Substitutions in a minibinder for CapF

The target is a bacterial protein, capsular polysaccharide assembling protein CapF C-terminal domain-containing protein.

Target sequence: MGKVRRLAIGEKAWTDARGWVLNPLPLAGLEGKPLGNFHVASMQPGAIRGNHAHGSAAEWLLFCGGPAALIAGEEEILVSGTEPELFEIPPGLPHAIVNRSDREIFVVVFYEEKELQTAPAKLL

Starting minibinder: DEILEELRRLAEEMPDEQGREFARHLIEQYEAAKGMSPERRERFGQFLIQLGAAMLEMKRRQQ

Folding the sequences together gives this model.
Amino acid sequence: MGKVRRLAIGEKAWTDARGWVLNPLPLAGLEGKPLGNFHVASMQPGAIRGNHAHGSAAEWLLFCGGPAALIAGEEEILVSGTEPELFEIPPGLPHAIVNRSDREIFVVVFYEEKELQTAPAKLL
Amino acid sequence: DEILEELRRLAEEMPDEQGREFARHLIEQYEAAKGMSPERRERFGQFLIQLGAAMLEMKRRQQ
Repeated sequence: MGKVRRLAIGEKAWTDARGWVLNPLPLAGLEGKPLGNFHVASMQPGAIRGNHAHGSAAEWLLFCGGPAALIAGEEEILVSGTEPELFEIPPGLPHAIVNRSDREIFVVVFYEEKELQTAPAKLL
Repeated sequence: DEILEELRRLAEEMPDEQGREFARHLIEQYEAAKGMSPERRERFGQFLIQLGAAMLEMKRRQQ
């Protein structure tokens, strides 16, 4: 089965004194495609989200803030929060996220399907 | 509601259908957030504006 991938943002982001600008859809291979669905998760300090796996569809997570962690399969990936970080979760891979900072963060979650099949998978 | 007006303006300025669909999703989420405290909804809405503005800016750079 696949592993989580950190996607290189590189030239697809623009940072200046005002903040950053990023279009994550090309990085996920979704540029020009109908957008299936997405949502924005607000996460209070210490909040945990996920603890599930999605059946046949990939999911992308754009972390906007941190420190945070992405637990995916047997890996723990630390998210510094100094810049946006984008991850691809392959189909079927159990995952959870946690805000390890003392402030609210946002995570943009998007996928190509209109609905995701979701099964519980406790990791945190 | 100034956040809703700005999100609608962003949707109108999108140069393609994907961008307009993106902005409509932002609006739907802002509308759904009425259960948040006013302060949390304000921060959430400002973040949604940031996302829409970022998408619009990147699409303009690609034109």

Every structure and binding outcome here is predicted by computation, and none has been measured.

Problem. Binder F47, in the third helix, lies against the target's V40, C64, F106 and V108. What follows from changing F to A at position 47?

Solution. The design scores far below the starting one and cannot be placed reliably on the target. Alanine's methyl group probably leaves empty much of the hydrophobic patch that the ring covered.

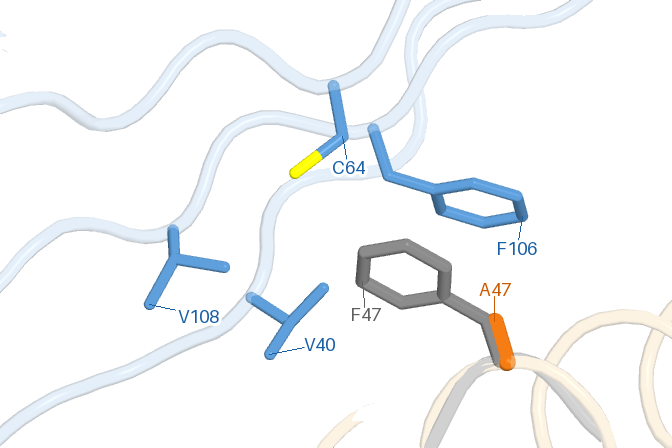
F to A at position 47, overlaid on the earlier pose near target V40, C64, F106 and V108, with the old side chain gray, the new one orange and target residues blue. Only one of the repeated predictions is pictured each time, with dashes for its possible hydrogen bonds; the text follows the consensus of the predictions, so the two can differ.

Problem. One turn away, binder F44 touches target V40 and F106. How does F to V at position 44 fare?

Solution. Predicted affinity is lower, and the binding position becomes uncertain. Valine is hydrophobic too, but it may be too short to reach these residues, and its branching near the backbone suits a helix poorly.

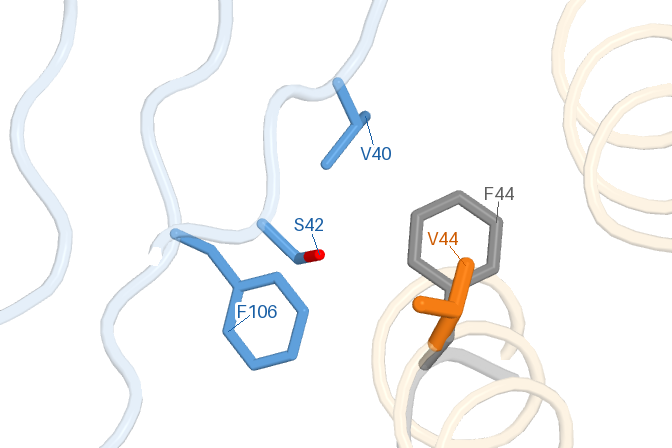
F to V at position 44, with target V40, S42 and F106.

Problem. Binder Q18, in the second helix, contacts target L25 and E31 and hydrogen-bonds to the backbone of L30 and K33 in the same loop. What does Q to W at position 18 do?

Solution. The modelled interaction gets weaker, with no dependable pose to inspect. Glutamine's amide can both donate and accept hydrogen bonds, and a bulky indole probably cannot reproduce that fit to the loop.

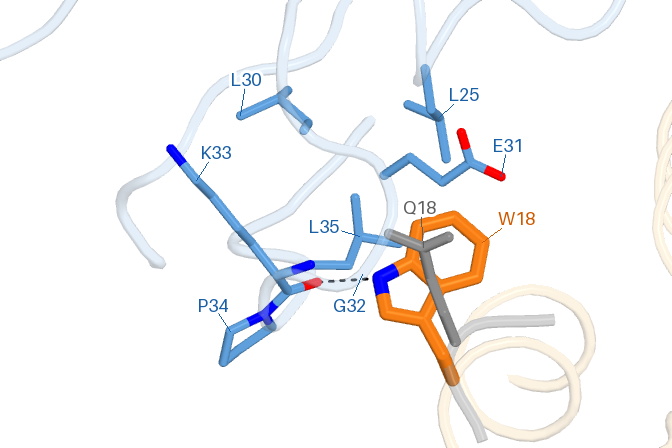
Q to W at position 18, with target L25 and the loop from L30 to L35.

Problem. Binder R40 only grazes target S42, Q44 and E104, while binder M55 rests against target N23 and L25. What happens with R to E at position 40 and M to L at position 55?

Solution. This is a much poorer predicted binder, and its placement is unresolved. The new glutamate could be repelled by target E104, or branched leucine could fit less well than flexible methionine. The two effects cannot be separated here.

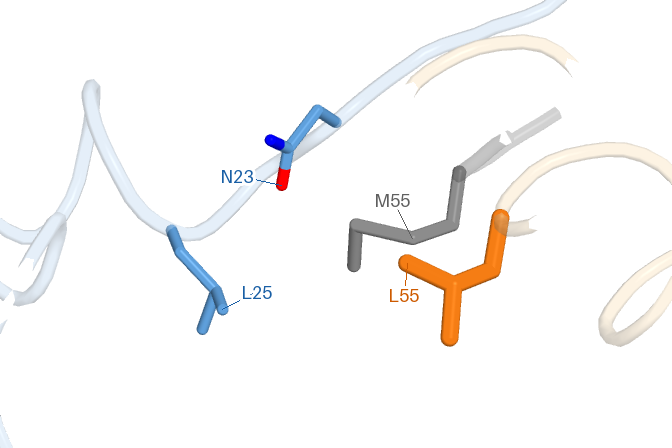
M to L at position 55, with target N23 and L25.

Problem. Binder F22 meets target L35 and F38 from the second helix. What is the effect of F to R at position 22?

Solution. Predicted affinity is far lower, and no trustworthy complex emerges. A likely reason is that arginine brings a charge to two nonpolar side chains, which offer nothing to replace the water it would shed.

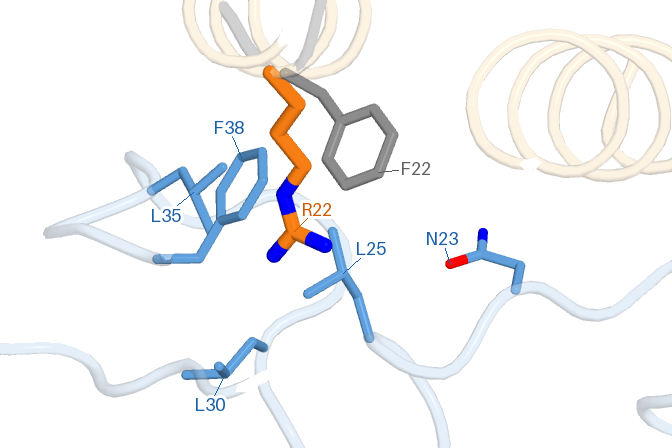
F to R at position 22, overlaid on the earlier pose near target L25, L35 and F38.

Problem. Binder L26 also leans on target F38. How does the design respond to L to K at position 26?

Solution. It scores far below the best design so far, still the starting sequence, and has no clear binding position. As at position 22, a charge seems unwelcome beside target F38. Losing leucine might also loosen the binder's own core.

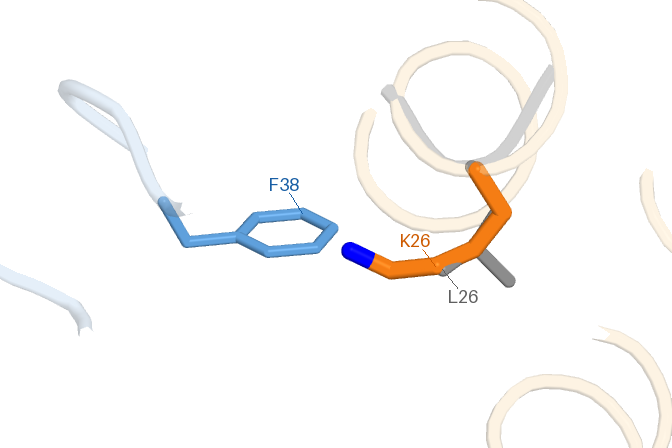
L to K at position 26, overlaid on the earlier pose beside target F38.

Problem. Binder R43 forms a salt bridge with target E104, and binder A54 sits against target V21. What comes of R to Y at position 43 with A to L at position 54?

Solution. The modelled interaction gets much weaker, leaving the pose in doubt. Tyrosine cannot make the salt bridge, and leucine may crowd a spot where alanine already reaches the target. Either could be responsible.

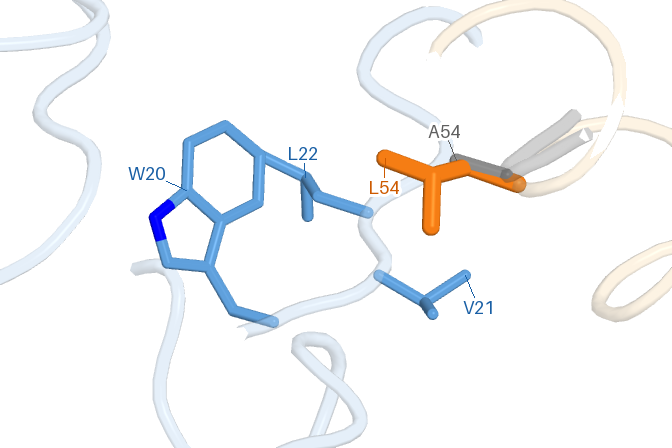
A to L at position 54, with target W20, V21 and L22.

Problem. Binder F47 covers target V40, C64, F106 and V108, and binder R61 touches target W14. What is the result of F to Y at position 47 plus R to H at position 61?

Solution. The pair gives a far poorer predicted binder whose contacts cannot be read reliably. Tyrosine keeps the ring but may push a hydroxyl into a nonpolar patch. The shorter histidine could also lose touch with target W14, so the cause is uncertain.

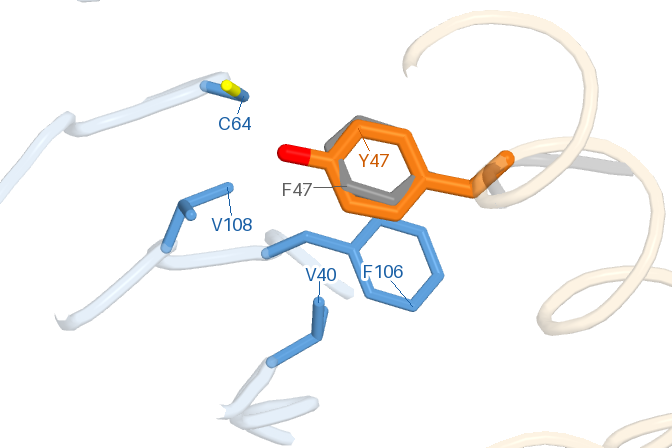
F to Y at position 47, overlaid on the earlier pose near target V40, C64, F106 and V108.

Problem. Binder Q18 bonds to the target backbone at L30 and K33. Binder Q29 does the same at target F38 and V40, and touches H39. How do Q to L at position 18 and Q to E at position 29 perform together?

Solution. Predicted affinity is much lower, without a settled pose. Leucine's side chain makes no hydrogen bonds, and charged glutamate cannot donate one to a backbone carbonyl. Both substitutions plausibly give up a polar anchor, though neither is tested alone.

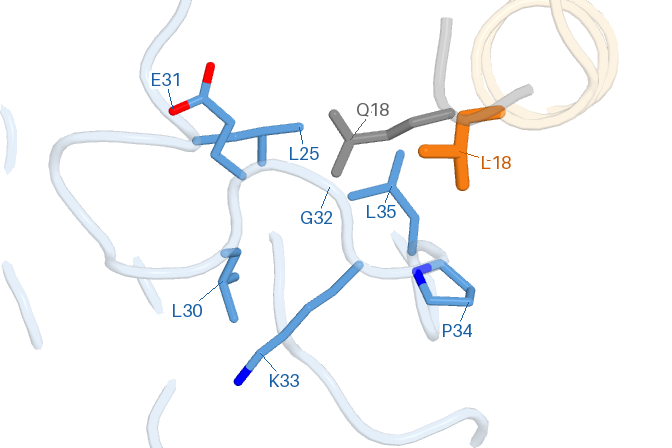
Q to L at position 18, with target L25 and residues L30 to L35.

Problem. Now Q to L at position 18, which bonds to the target loop, is paired with R to Q at position 40, which lies lightly against target S42, Q44 and E104. What happens?

Solution. This design scores far below the starting one, and the prediction finds no convincing placement. Both designs with leucine at position 18 fare badly, which casts suspicion on the lost amide. Removing a positive charge near target E104 may also contribute.

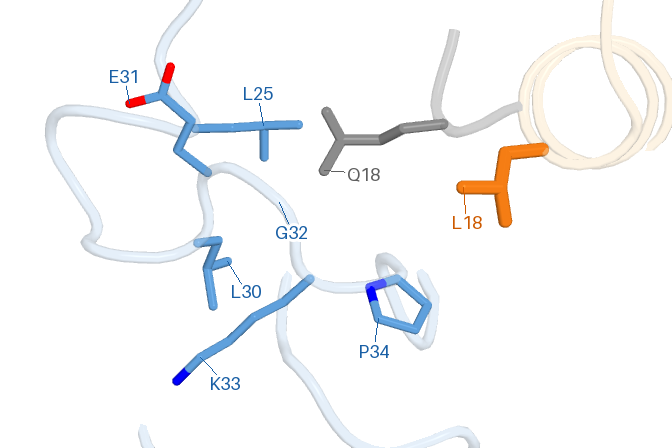
Q to L at position 18, with target L25 and residues L30 to P34.

Problem. Binder E57 contacts target V21, while binder Q18 holds the target backbone at L30 and K33. What do Q to A at position 18 and E to W at position 57 produce?

Solution. The modelled interaction gets weaker, and the arrangement is again uncertain. Tryptophan, leucine and alanine differ widely in size, yet every design with one at position 18 loses ground, suggesting that the amide matters. The part played by position 57 is unknown.

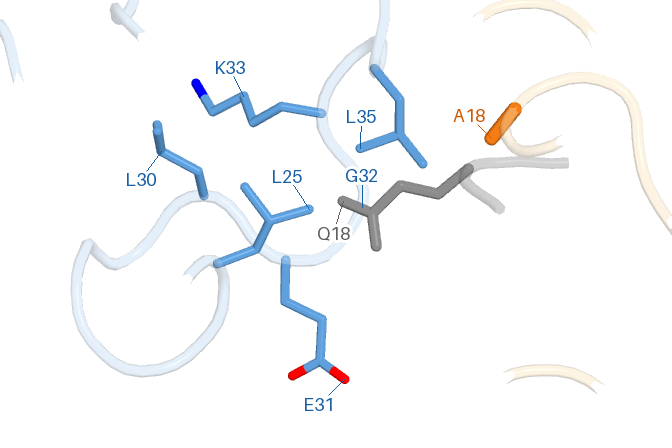
Q to A at position 18, with target L25, L30 to K33, and L35.

Problem. Binder E21 touches target L35 and hydrogen-bonds to its backbone. What does E to Q at position 21 change?

Solution. Predicted affinity is higher, and this becomes the best design so far. Q21 keeps the backbone bond, though its other contact with target L35 fades. Binder H25 gains a bond to the L35 backbone, binder R40 reaches target Q44, and binder F44 reaches target S42, while binder Q18 loses contact with target E31. A neutral amide that can donate as well as accept may suit this stretch of backbone better than a carboxylate.

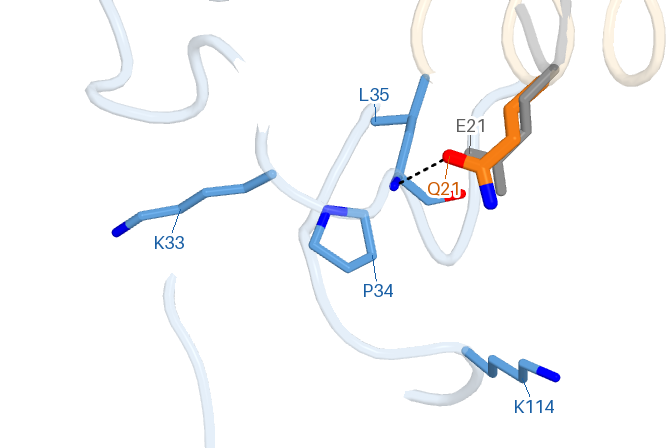
E to Q at position 21, with target K33, P34, L35 and K114.

Problem. In the design carrying Q21, binder Q29 touches target H39 but no longer shows its backbone bonds. Binder L48 contacts target V40. What follows from Q to N at position 29 and L to M at position 48?

Solution. The result is a better predicted binder, and both substitutions are carried forward with Q21. N29 hydrogen-bonds to the target backbone at F38 and V40 while still touching H39, and M48 stays against V40. The shorter amide may match the distance to this strand, although methionine's flexibility could account for some or all of the gain.

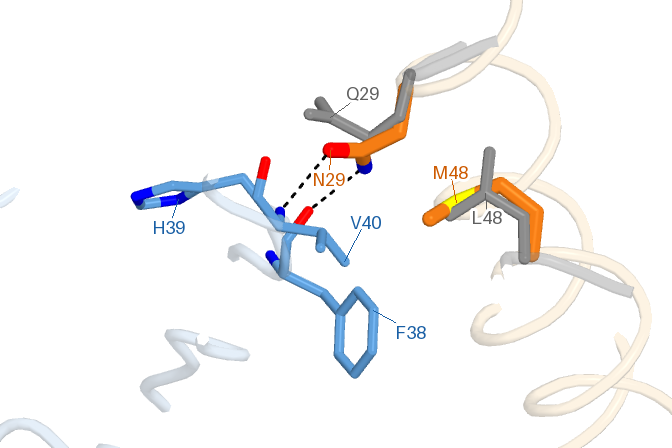
Q to N at position 29 and L to M at position 48, with target F38, H39 and V40.

Problem. Binder F22 still lies against target L35 and F38, and binder R43 still pairs with target E104. How do F to L at position 22 and R to M at position 43 fare?

Solution. The design scores far below the best design so far, with no reliable picture of the complex. Leucine is nonpolar but lacks the broad aromatic face, and methionine has no charge for the salt bridge. Both losses are plausible causes, and their shares are unknown.

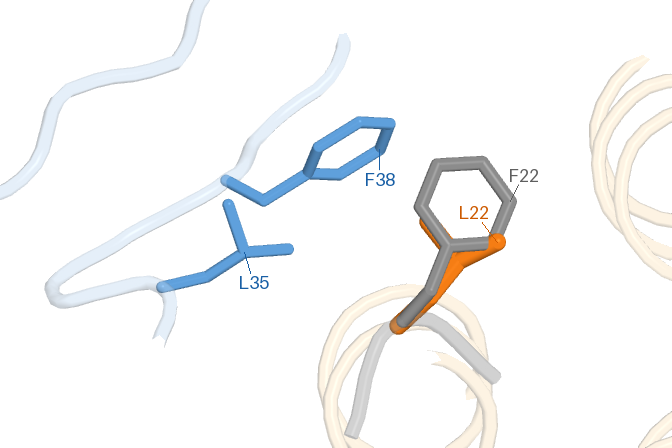
F to L at position 22, with target L35 and F38.

Problem. Binder H25 bonds to the backbone of target L35 and touches L35, N37 and F38. Binder F47 spans target V40, C64, F106 and V108. What is the effect of H to Q at position 25 with F to I at position 47?

Solution. Predicted affinity is far lower, and the binder's location is unclear. Glutamine can hydrogen-bond but lacks histidine's flat ring, and isoleucine probably covers less of the hydrophobic patch. This fits a preference for phenylalanine at position 47, though only the alanine design isolates that position.

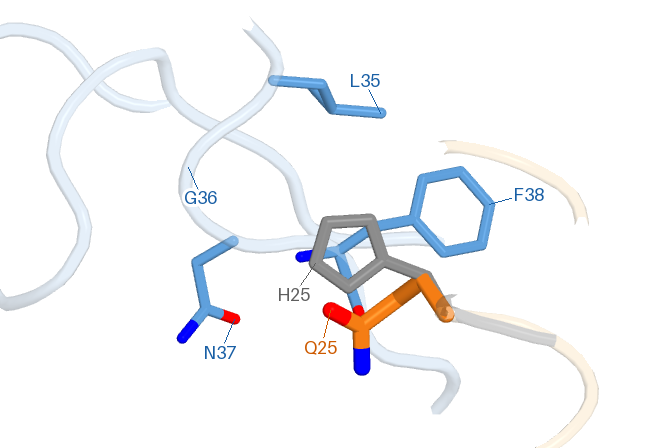
H to Q at position 25, overlaid on the earlier pose near target L35, G36, N37 and F38.

Problem. Binder N29 bonds to the target backbone at F38 and V40 and touches H39, while binder E57 contacts target V21. What comes of N to T at position 29 and E to Q at position 57?

Solution. The modelled interaction gets much weaker. T29 merely brushes target F38, H39 and V40, without the hydrogen bonds, and Q57 hardly meets target V21. Threonine's short reach and lack of an amide offer a likely explanation, but position 57 may contribute too.

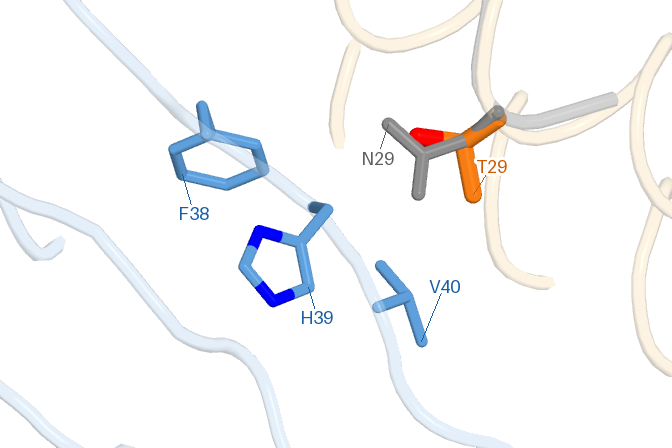
N to T at position 29, with target F38, H39 and V40.

Problem. Binder F44 now contacts target V40, S42 and F106, and binder M58 contacts target W14, V21 and N23. What happens with F to L at position 44 and M to E at position 58?

Solution. The design scores far above the best design so far, and both substitutions are kept. L44 retains target V40 and F106 but leaves S42. E58 gives up target W14 and V21, and adds a hydrogen bond to its contact with N23. Elsewhere, binder H25 and R40 gain bonds to the target backbone at G36 and S42 respectively, binder A54 reaches target L22, and binder N29 loses its bond to target F38.

Leucine may preserve the reach that valine lacked while making room near target S42, and glutamate gives target N23 a polar partner. Neither substitution can be credited alone.

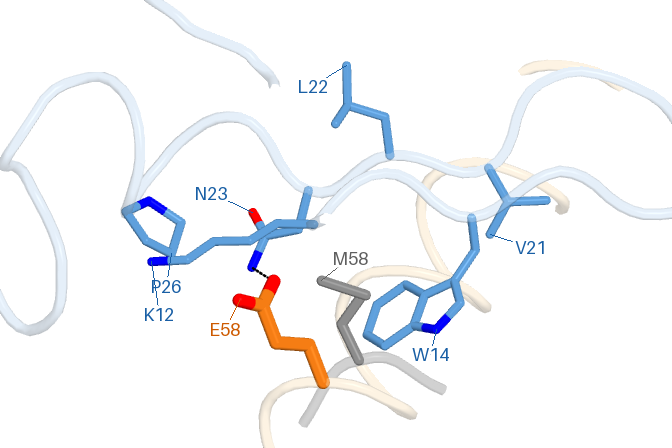
M to E at position 58, with target W14, V21, L22 and N23.

That design is the best overall, a far better predicted binder than the start, with a confidently modelled interface. It carries E to Q at position 21, Q to N at position 29, F to L at position 44, L to M at position 48 and M to E at position 58.

Final minibinder: DEILEELRRLAEEMPDEQGRQFARHLIENYEAAKGMSPERRERLGQFMIQLGAAMLEEKRRQQ

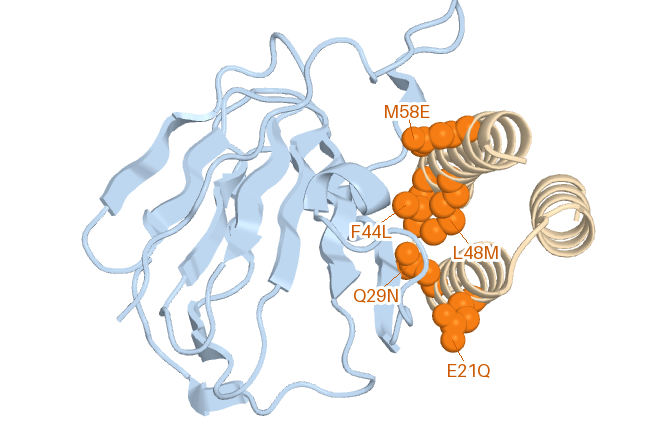
The whole final complex, with the target pale blue, the binder pale orange and the side chains that differ from the start as orange spheres.

For this target, the predictions favor a nonpolar center. Binder F47 covers target V40, C64, F106 and V108, flanked by medium-sized hydrophobic residues at positions 44 and 48. Binder F22 and L26 meet target F38. Shrinking position 47 to alanine or 44 to valine, or putting a positive charge at 22 or 26, lowers predicted affinity even as a single substitution.

Around that center, the predictions favor neutral side chains that hydrogen-bond to the target backbone: glutamine at binder positions 18 and 21, histidine at 25 and asparagine at 29. Nonpolar replacements at 18 are best avoided. On the weaker evidence of paired substitutions, they also favor arginines at binder positions 40 and 43 near target E104, a small residue at 54 against target V21, methionine at 55 against target N23 and L25, and glutamate at 58 to bond with N23.